Designing a minibinder against a putative quinol monooxygenase

A methionine on one of the target's helices lies against two phenylalanines of the starting binder, forming a greasy patch with polar and charged residues nearby. The target is a putative quinol monooxygenase from Pseudonocardia sp., and the binder is a 93-residue minibinder that faces it with helices 2 and 4. Nothing here is measured in a lab: every structure and every outcome is a computer prediction.

Target sequence: MFDSPTPPTLLAKLTALPGKDNEVAALLAELAQEVRAEPGNVVFTVHRLRDDQNVFLVYEVYEDEHAFRAHMSTTHGLTFNERIETLVEGGASQLTWLTSNDT

Starting binder: GLTVEEVRDLAVEWLRAFDRGEMSFQRLFFKVVGLFNKFLEHNDSDETYKRAKRKVFKAIERYLSPEEYDDIEVAVEDVRARQLRELRERLAQ

Predicted starting complex, target first:
């Protein structure tokens, strides 16, 4: 599932439930500080859709598969995933795996 | 703190919800791995870890494919390895 010969790259989408967007924004800000401190994280940038402030998009890049596995086992990441269960549609982020279109 | 039996029962509840199409594999993955993360914060013996893992993964085997089983197992082992590394670092102070 998490095997990749290139740096793992993904887009995480979170859609806050009505009235929860500010809480989700705060949790993502806290998470971003922790994730950016991980030795293997290369990029972690949090965005909101201009036309729908409930929708967050997070662009993430890790150095290699080992770095991404380490990210997945962190307490800060697992705690974040638990806290958003009641705050976002579907109770979890939706991940889209990316490959580079840069040659 | 959660007991081994409570951990198994929660995991079984979520596996059944997954089987019924009520949650995605990704959500199930994070709930099970998160459960082990919380359980292990309060239960640091290797015997207790092995017992909890055995009971939960017996249930996982019934509901999930070998690939799904392996994905969760790797993540749970990574959580345990991180916990042991953190403990070792504290004791080295």
């Amino acid at each position: 599932m998490f095997d990749s010969p290139t740096p793992p790259t993904l887009l995480a989408k979170l859609t806050a439930l009505p009235g929860k967007d500010n809480e989700v924004a705060a949790l993502l800000a806290e998470l971003a500080q922790e994730v950016r401190a991980e030795p293997g994280n290369v990029v972690f940038t949090v965005h909101r859709l201009r036309d729908d402030q409930n929708v967050f998009l997070v662009y993430e890049v890790y150095e290699d598969e080992h770095a991404f596995r380490a990210h997945m086992s962190t307490t800060h990441g697992l705690t974040f995933n638990e806290r958003i269960e009641t705050l976002v549609e579907g109770g979890a982020s939706q991940l889209t795996w990316l490959t580079s279109n840069d040659t | 703190g959660l007991t081994v039996e409570e951990v198994r029962d929660l995991a079984v509840e979520w596996l059944r919800a997954f089987d019924r199409g009520e949650m995605s594999f990704q959500r199930l993955f994070f709930k099970v791995v998160g459960l082990f993360n919380k359980f292990l914060e309060h239960n640091d013996s290797d015997e207790t870890y092995k017992r909890a893992k055995r009971k939960v993964f017996k249930a996982i085997e019934r509901y999930l494919s070998p690939e799904e089983y392996d994905d969760i197992e790797v993540a749970v082992e990574d959580v345990r390895a991180r916990q042991l590394r953190e403990l070792r670092e504290r004791l080295a102070q």

All mutations are in the binder. Each design is made from, and compared with, the parent sequence, meaning the best one so far.

1. Problem: What happens when R27K in helix 2 is combined with R82Y in helix 4? Solution: The pair is predicted to be severely damaging, and the parent sequence stays. In the parent, binder R27 rests against target loop residues G91 and A92, while binder R82 hydrogen bonds to target T75 and the backbone of S73. The mutant cannot be placed reliably on the target. Neither lysine nor tyrosine has arginine's flat, multi-donor guanidinium group, but the loss cannot be assigned to either mutation alone.

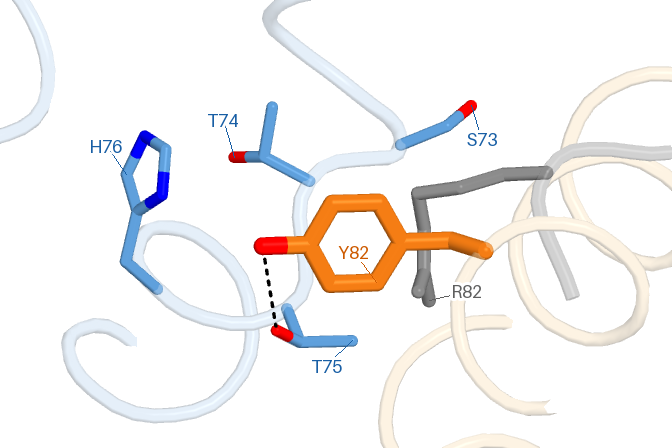
R82Y beside target S73, T74, T75 and H76, with the old side chain in gray, the new one in orange and target residues in blue. These views use one predicted model apiece and draw its polar contacts as dashes; the text counts only contacts that most of the models share.

2. Problem: How does D70E, which lengthens an acidic side chain in helix 4, affect the design? Solution: It is predicted to be tolerated, with no real gain, so it is not kept. Neither residue makes a lasting contact with the target, which probably explains why an extra methylene matters so little. Elsewhere, binder K31 settles against target E85, already its salt bridge partner.

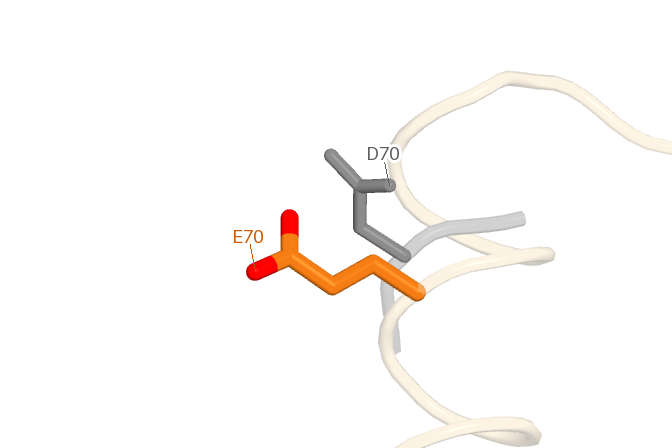
D70E, with no target residue near enough to be drawn.

3. Problem: What does the same swap do one position along, as D71E? Solution: Predicted binding is about the same, and the parent sequence is unchanged. Binder D71 lies against target M1, whereas the longer glutamate only grazes target F2. The charge is preserved, and trading one contact at the target's N-terminus for another appears to make little difference.

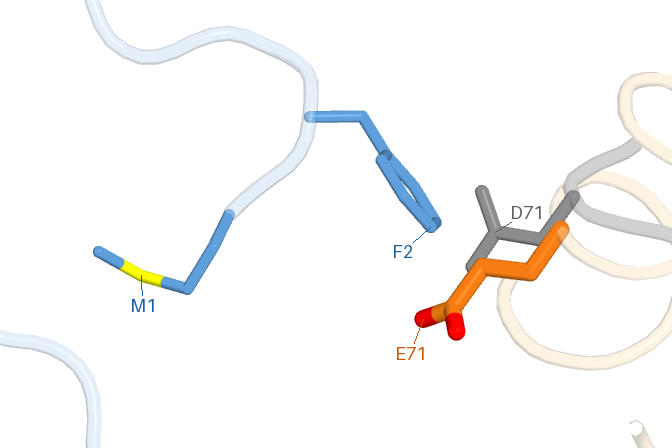
D71E with target M1 and F2.

4. Problem: What comes of adding a hydroxyl to a helix 2 ring with F29Y? Solution: The mutation is predicted to be advantageous, and this design becomes the parent sequence. Tyrosine keeps the contact that phenylalanine makes with target M72, where an aromatic face suits the polarizable methionine sulfur. No new bond appears, and binder Q26 even loses its hydrogen bond to the backbone of target S93, so the contacts do not explain the gain.

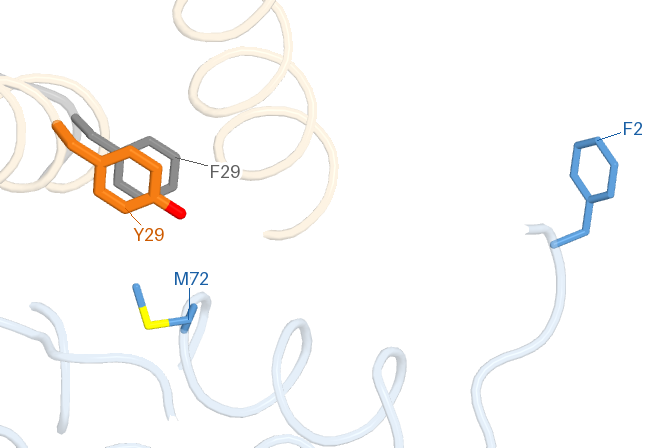
F29Y with target F2 and M72.

5. Problem: How does the binder respond to R27T in helix 2? Solution: Predicted binding is much weaker, and the mutation is dropped. Threonine hydrogen bonds to the backbone of target G90 but gives up the arginine's contacts with target G91 and A92. Binder Q26 gains contacts with target Q94 and the L95 backbone, while binder V33 loses target L78 and binder R82 loses target T74. A short, branched side chain probably cannot cover the loop as arginine does, and the new hydrogen bonds do not compensate.

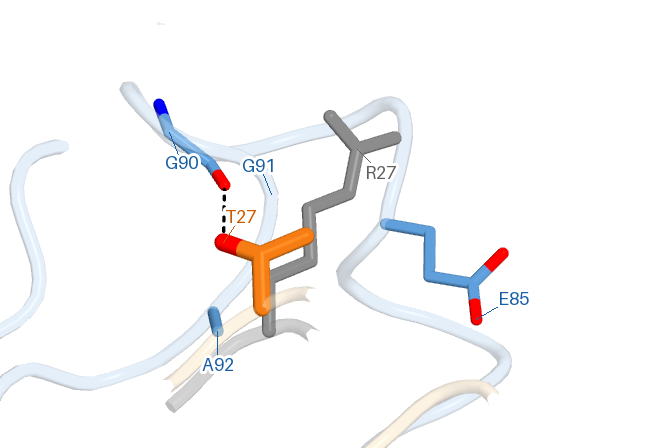
R27T with target E85, G90, G91 and A92.

6. Problem: What is the effect of making R27Y and N37A together in helix 2? Solution: They are expected to hurt badly, so neither is carried forward. Locally the tyrosine looks comfortable, covering target E85, G91 and A92 and hydrogen bonding to E85. The alanine, however, hardly reaches target L78, which binder N37 lies against. Helix 4 also loosens: binder D78 loses its salt bridge to target R69, binder V79 leaves target S73, and binder R82 loses its hydrogen bond to target T75. Either mutation could be responsible, and good local contacts can evidently accompany losses elsewhere.

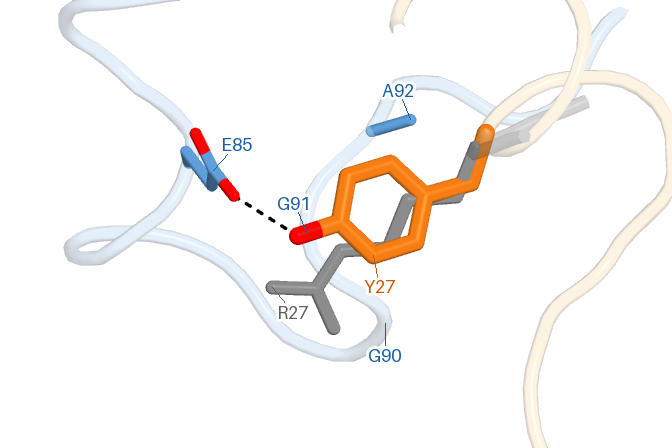
R27Y with target E85, G90, G91 and A92.

7. Problem: Where do two amides in helix 4, V79Q and R82N, leave the design? Solution: It is predicted to bind far worse, and the parent sequence stands. Before the change, binder V79 touches target S73, and binder R82 lies along target T74 and T75 while hydrogen bonding to T75 and the S73 backbone. Afterward, no dependable binding position is found. Asparagine is plausibly too short to replace the arginine, though the polar substitute for valine may contribute too.

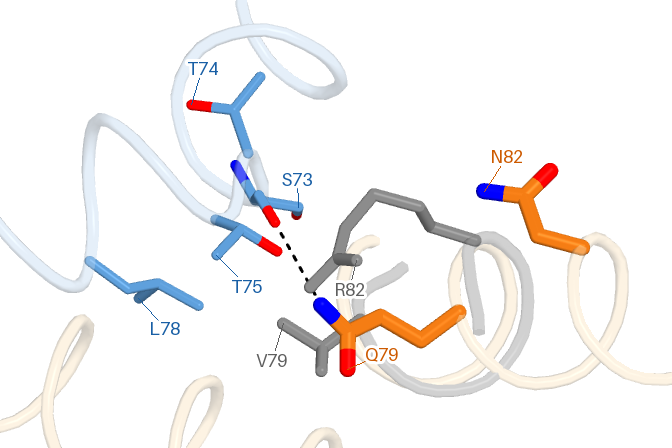
R82N and V79Q with target S73, T74, T75 and L78.

8. Problem: What follows from E41N, which shortens and neutralizes a side chain in helix 2? Solution: The mutation is predicted to be highly damaging and is discarded. Binder E41 only brushes target T75, and the asparagine makes no consistent contact. Binder R82 also slips off target T74. These small changes do not account for so large an effect.

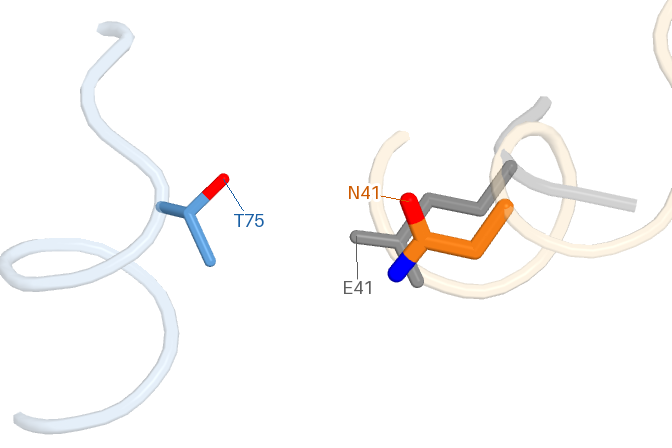
E41N with target T75.

9. Problem: How does a positive charge introduced by Q26K fare in helix 2? Solution: Predicted binding is weaker, so the parent sequence keeps its glutamine. Binder Q26 sits against L95 on a target strand, whereas lysine instead meets target A92 and hydrogen bonds to the S93 backbone. Binder R27 gains contact with target E85, and binder R82 loses target T74. A reasonable inference is that covering the nonpolar leucine is worth more here than a hydrogen bond from a charged tip.

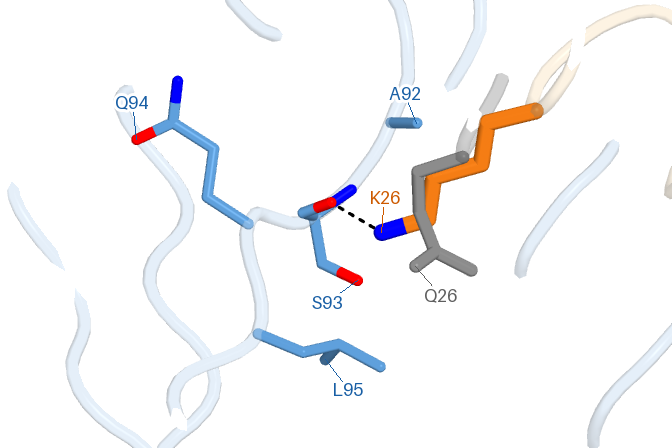
Q26K with target A92, S93, Q94 and L95.

10. Problem: What does N37Q, a longer amide in helix 2, do? Solution: The design is predicted to bind far better and becomes the parent sequence. Both residues lie against target L78, but glutamine offers the leucine an extra methylene. Along the same helix, binder Q26 gains a hydrogen bond to target S93, binder R27 meets target E85, and binder Y29 hydrogen bonds to the backbone of target M72. Helix 4 gives some ground, as binder V74 and D78 lose target R69 and binder V79 loses target S73. The longer side chain may let helix 2 seat more favorably, outweighing even a lost salt bridge.

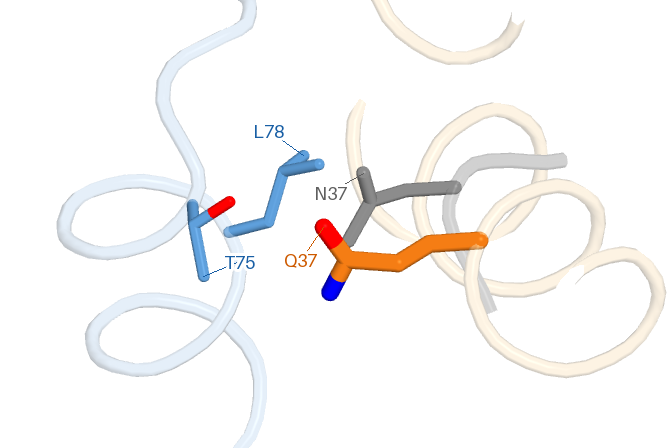
N37Q with target T75 and L78.

11. Problem: What results from pairing E67D with R82Y in helix 4? Solution: Much weaker binding is predicted, and both mutations are set aside. Binder E67 has no regular target partner, while binder R82 hydrogen bonds to target T75 and the S73 backbone. The mutant finds no convincing fit on the target. Since R82Y is also present in design 1, suspicion falls on the loss of arginine, although neither design isolates it.

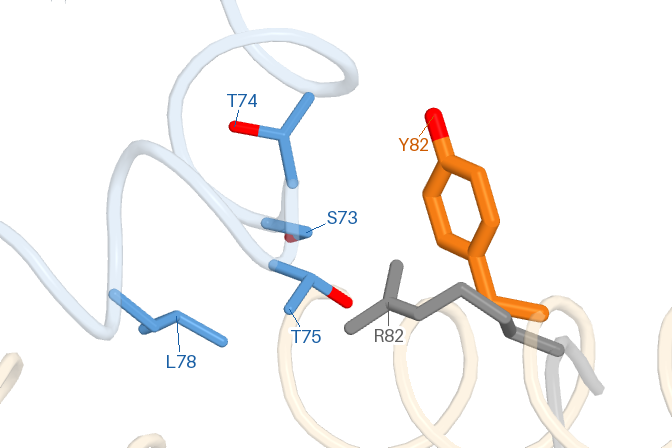
R82Y with target S73, T74, T75 and L78.

12. Problem: How does removing a charge from helix 4 with D78N change things? Solution: This is expected to help, and the design becomes the parent sequence. Binder D78 rests against target S73 and hydrogen bonds to it. Asparagine keeps the hydrogen bond, and binder V74 regains contact with target R69. Because the aspartate's salt bridge is already absent in the parent, a neutral amide may serve the serine equally well at a lower cost of shedding water.

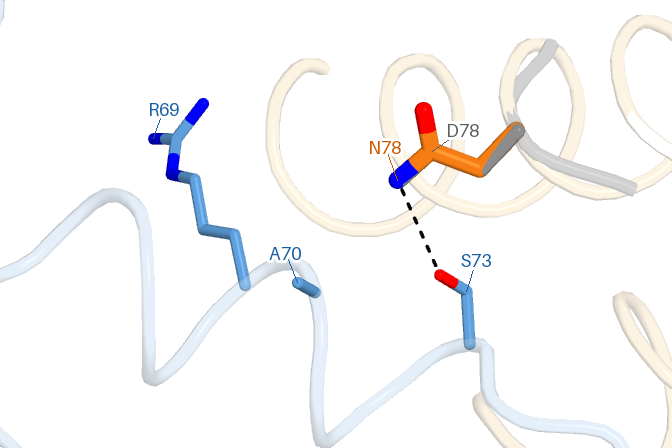
D78N with target R69, A70 and S73.

13. Problem: What does the design do when R27G removes a helix 2 side chain? Solution: It is predicted to bind much worse, and the arginine stays. In the parent sequence, binder R27 lies against target E85 and G91 and forms a salt bridge with E85. With glycine, the complex cannot be modelled with confidence. Glycine supplies neither reach nor charge, and its flexibility may also weaken the helix.

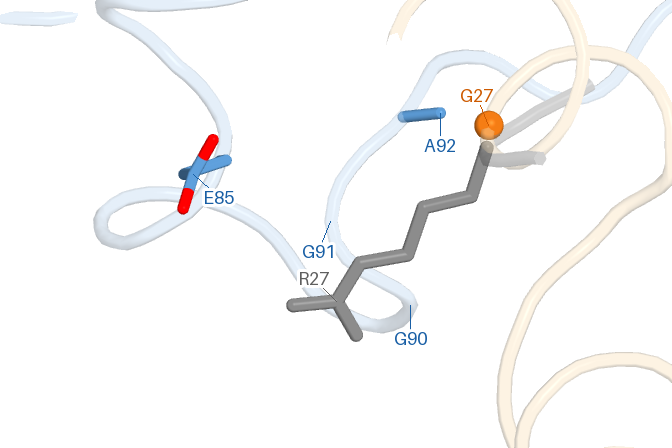
R27G with target E85, G90, G91 and A92.

14. Problem: What is the outcome of neutralizing a helix 4 glutamate with E86Q? Solution: The mutation is predicted to be tolerated but brings no advantage, so it is not adopted. Neither side chain engages the target steadily, and the charge here seems to matter little.

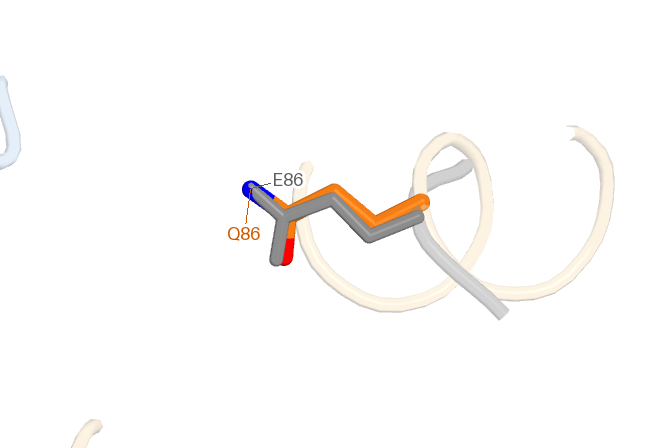
E86Q, with no target residue within drawing range.

15. Problem: How do Q37V in helix 2 and R82P in helix 4 perform together? Solution: The combination is predicted to be very damaging, leaving the parent sequence in place. Binder Q37 normally covers target L78, and binder R82 engages target S73, T74 and T75, but the mutant has no trustworthy bound arrangement. Valine is shorter than glutamine, and proline both lacks hydrogen bond donors and tends to break helices. Either could explain the result.

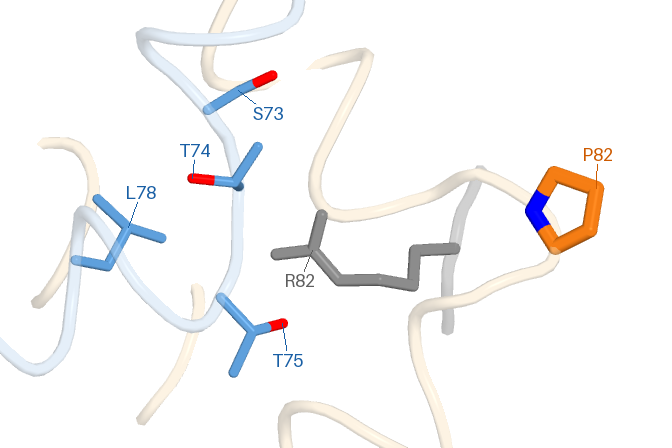
R82P with target S73, T74, T75 and L78, the variant overlaid on the pose of its parent.

16. Problem: What happens with K31E and V33I, both in helix 2? Solution: Predicted binding is far weaker, and neither is retained. Binder K31 forms a salt bridge with target E85, and binder V33 nestles against target L78. The mutant's position on the target is too uncertain to read contacts from. Putting a negative charge opposite E85 is the likelier cause, but crowding by the larger isoleucine cannot be excluded.

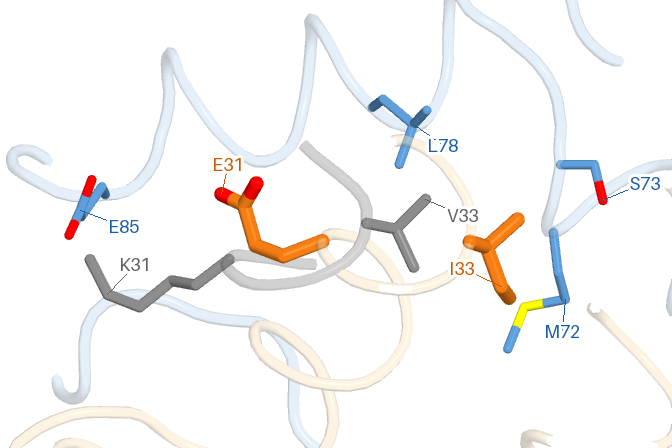
K31E and V33I with target M72, S73, L78 and E85.

17. Problem: What comes of combining Q26I in helix 2 with A75G in helix 4? Solution: Predicted binding is stronger, and both mutations are kept. Binder Q26 touches target A92 and L95 and hydrogen bonds to target S93, while isoleucine gives up A92 and S93 to sit against target F2 and L95. Binder F25 and Y29 also gain contact with F2, and binder E67 reaches target M1. At binder position 75, alanine and glycine alike just skim target S73. A hydrophobic cluster around F2 is a plausible source of the gain, though the two mutations are not tested separately.

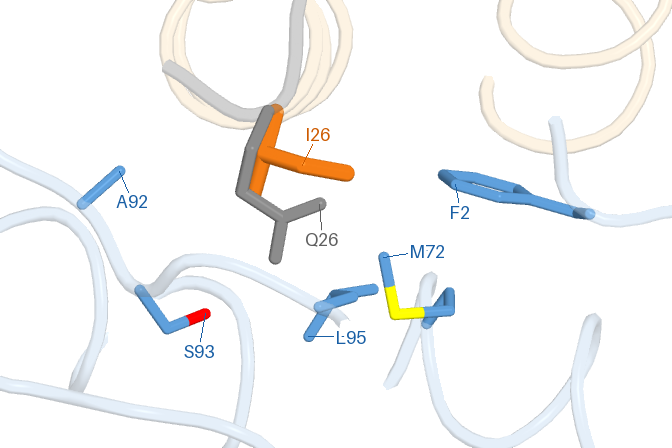
Q26I with target F2, M72, A92, S93 and L95.

Design 17 is the best overall, carrying Q26I, F29Y, N37Q, A75G and D78N. It is predicted to bind far better than the starting binder, and its interface is modelled with confidence.

Final binder: GLTVEEVRDLAVEWLRAFDRGEMSFIRLYFKVVGLFQKFLEHNDSDETYKRAKRKVFKAIERYLSPEEYDDIEVGVENVRARQLRELRERLAQ

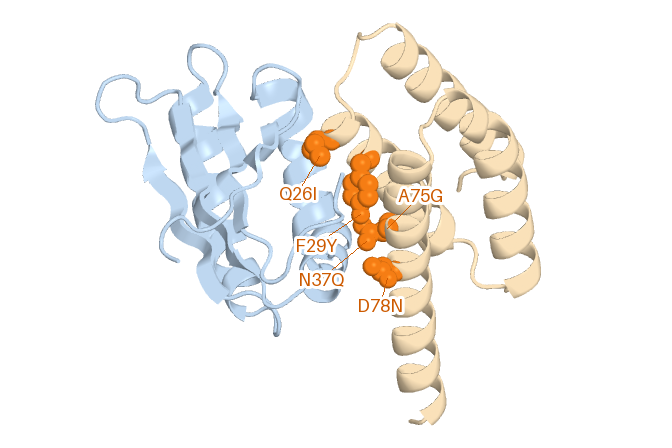
The whole final complex, with the target in pale blue, the binder in pale orange and side chains that differ from the start as orange spheres.

For this target, the predictions favor a nonpolar center supplied by helix 2. Binder F25, I26 and Y29 gather around target F2, with I26 also covering target L95, while binder Y29, F30 and V33 cover target M72 and L78 between them. Tyrosine is preferred to phenylalanine at binder position 29, where it also hydrogen bonds to the M72 backbone. At position 37, glutamine is strongly preferred to asparagine, and in the final model it spans target L78 and hydrogen bonds to target T75.

Beside this center, the favored design presents long, positive side chains to the target's acids: binder R27 and K31 to target E85, and binder K38, which is never varied, to target E82. Helix 4 provides mostly polar partners. Binder D71 pairs with target R69 and the F2 backbone despite the like charge of target D3 nearby, neutral binder N78 bonds to target S73 and the R69 backbone, and binder R82 holds target S73 to T75.

The predictions argue against shortening binder R27, placing lysine at position 26, or swapping binder E41 for asparagine, slight as its contact is. They also caution against replacing binder R82 or reversing the charge of binder K31, although those changes appear only alongside others. The conservative swaps at binder positions 70, 71 and 86 are predicted to cost little and offer little.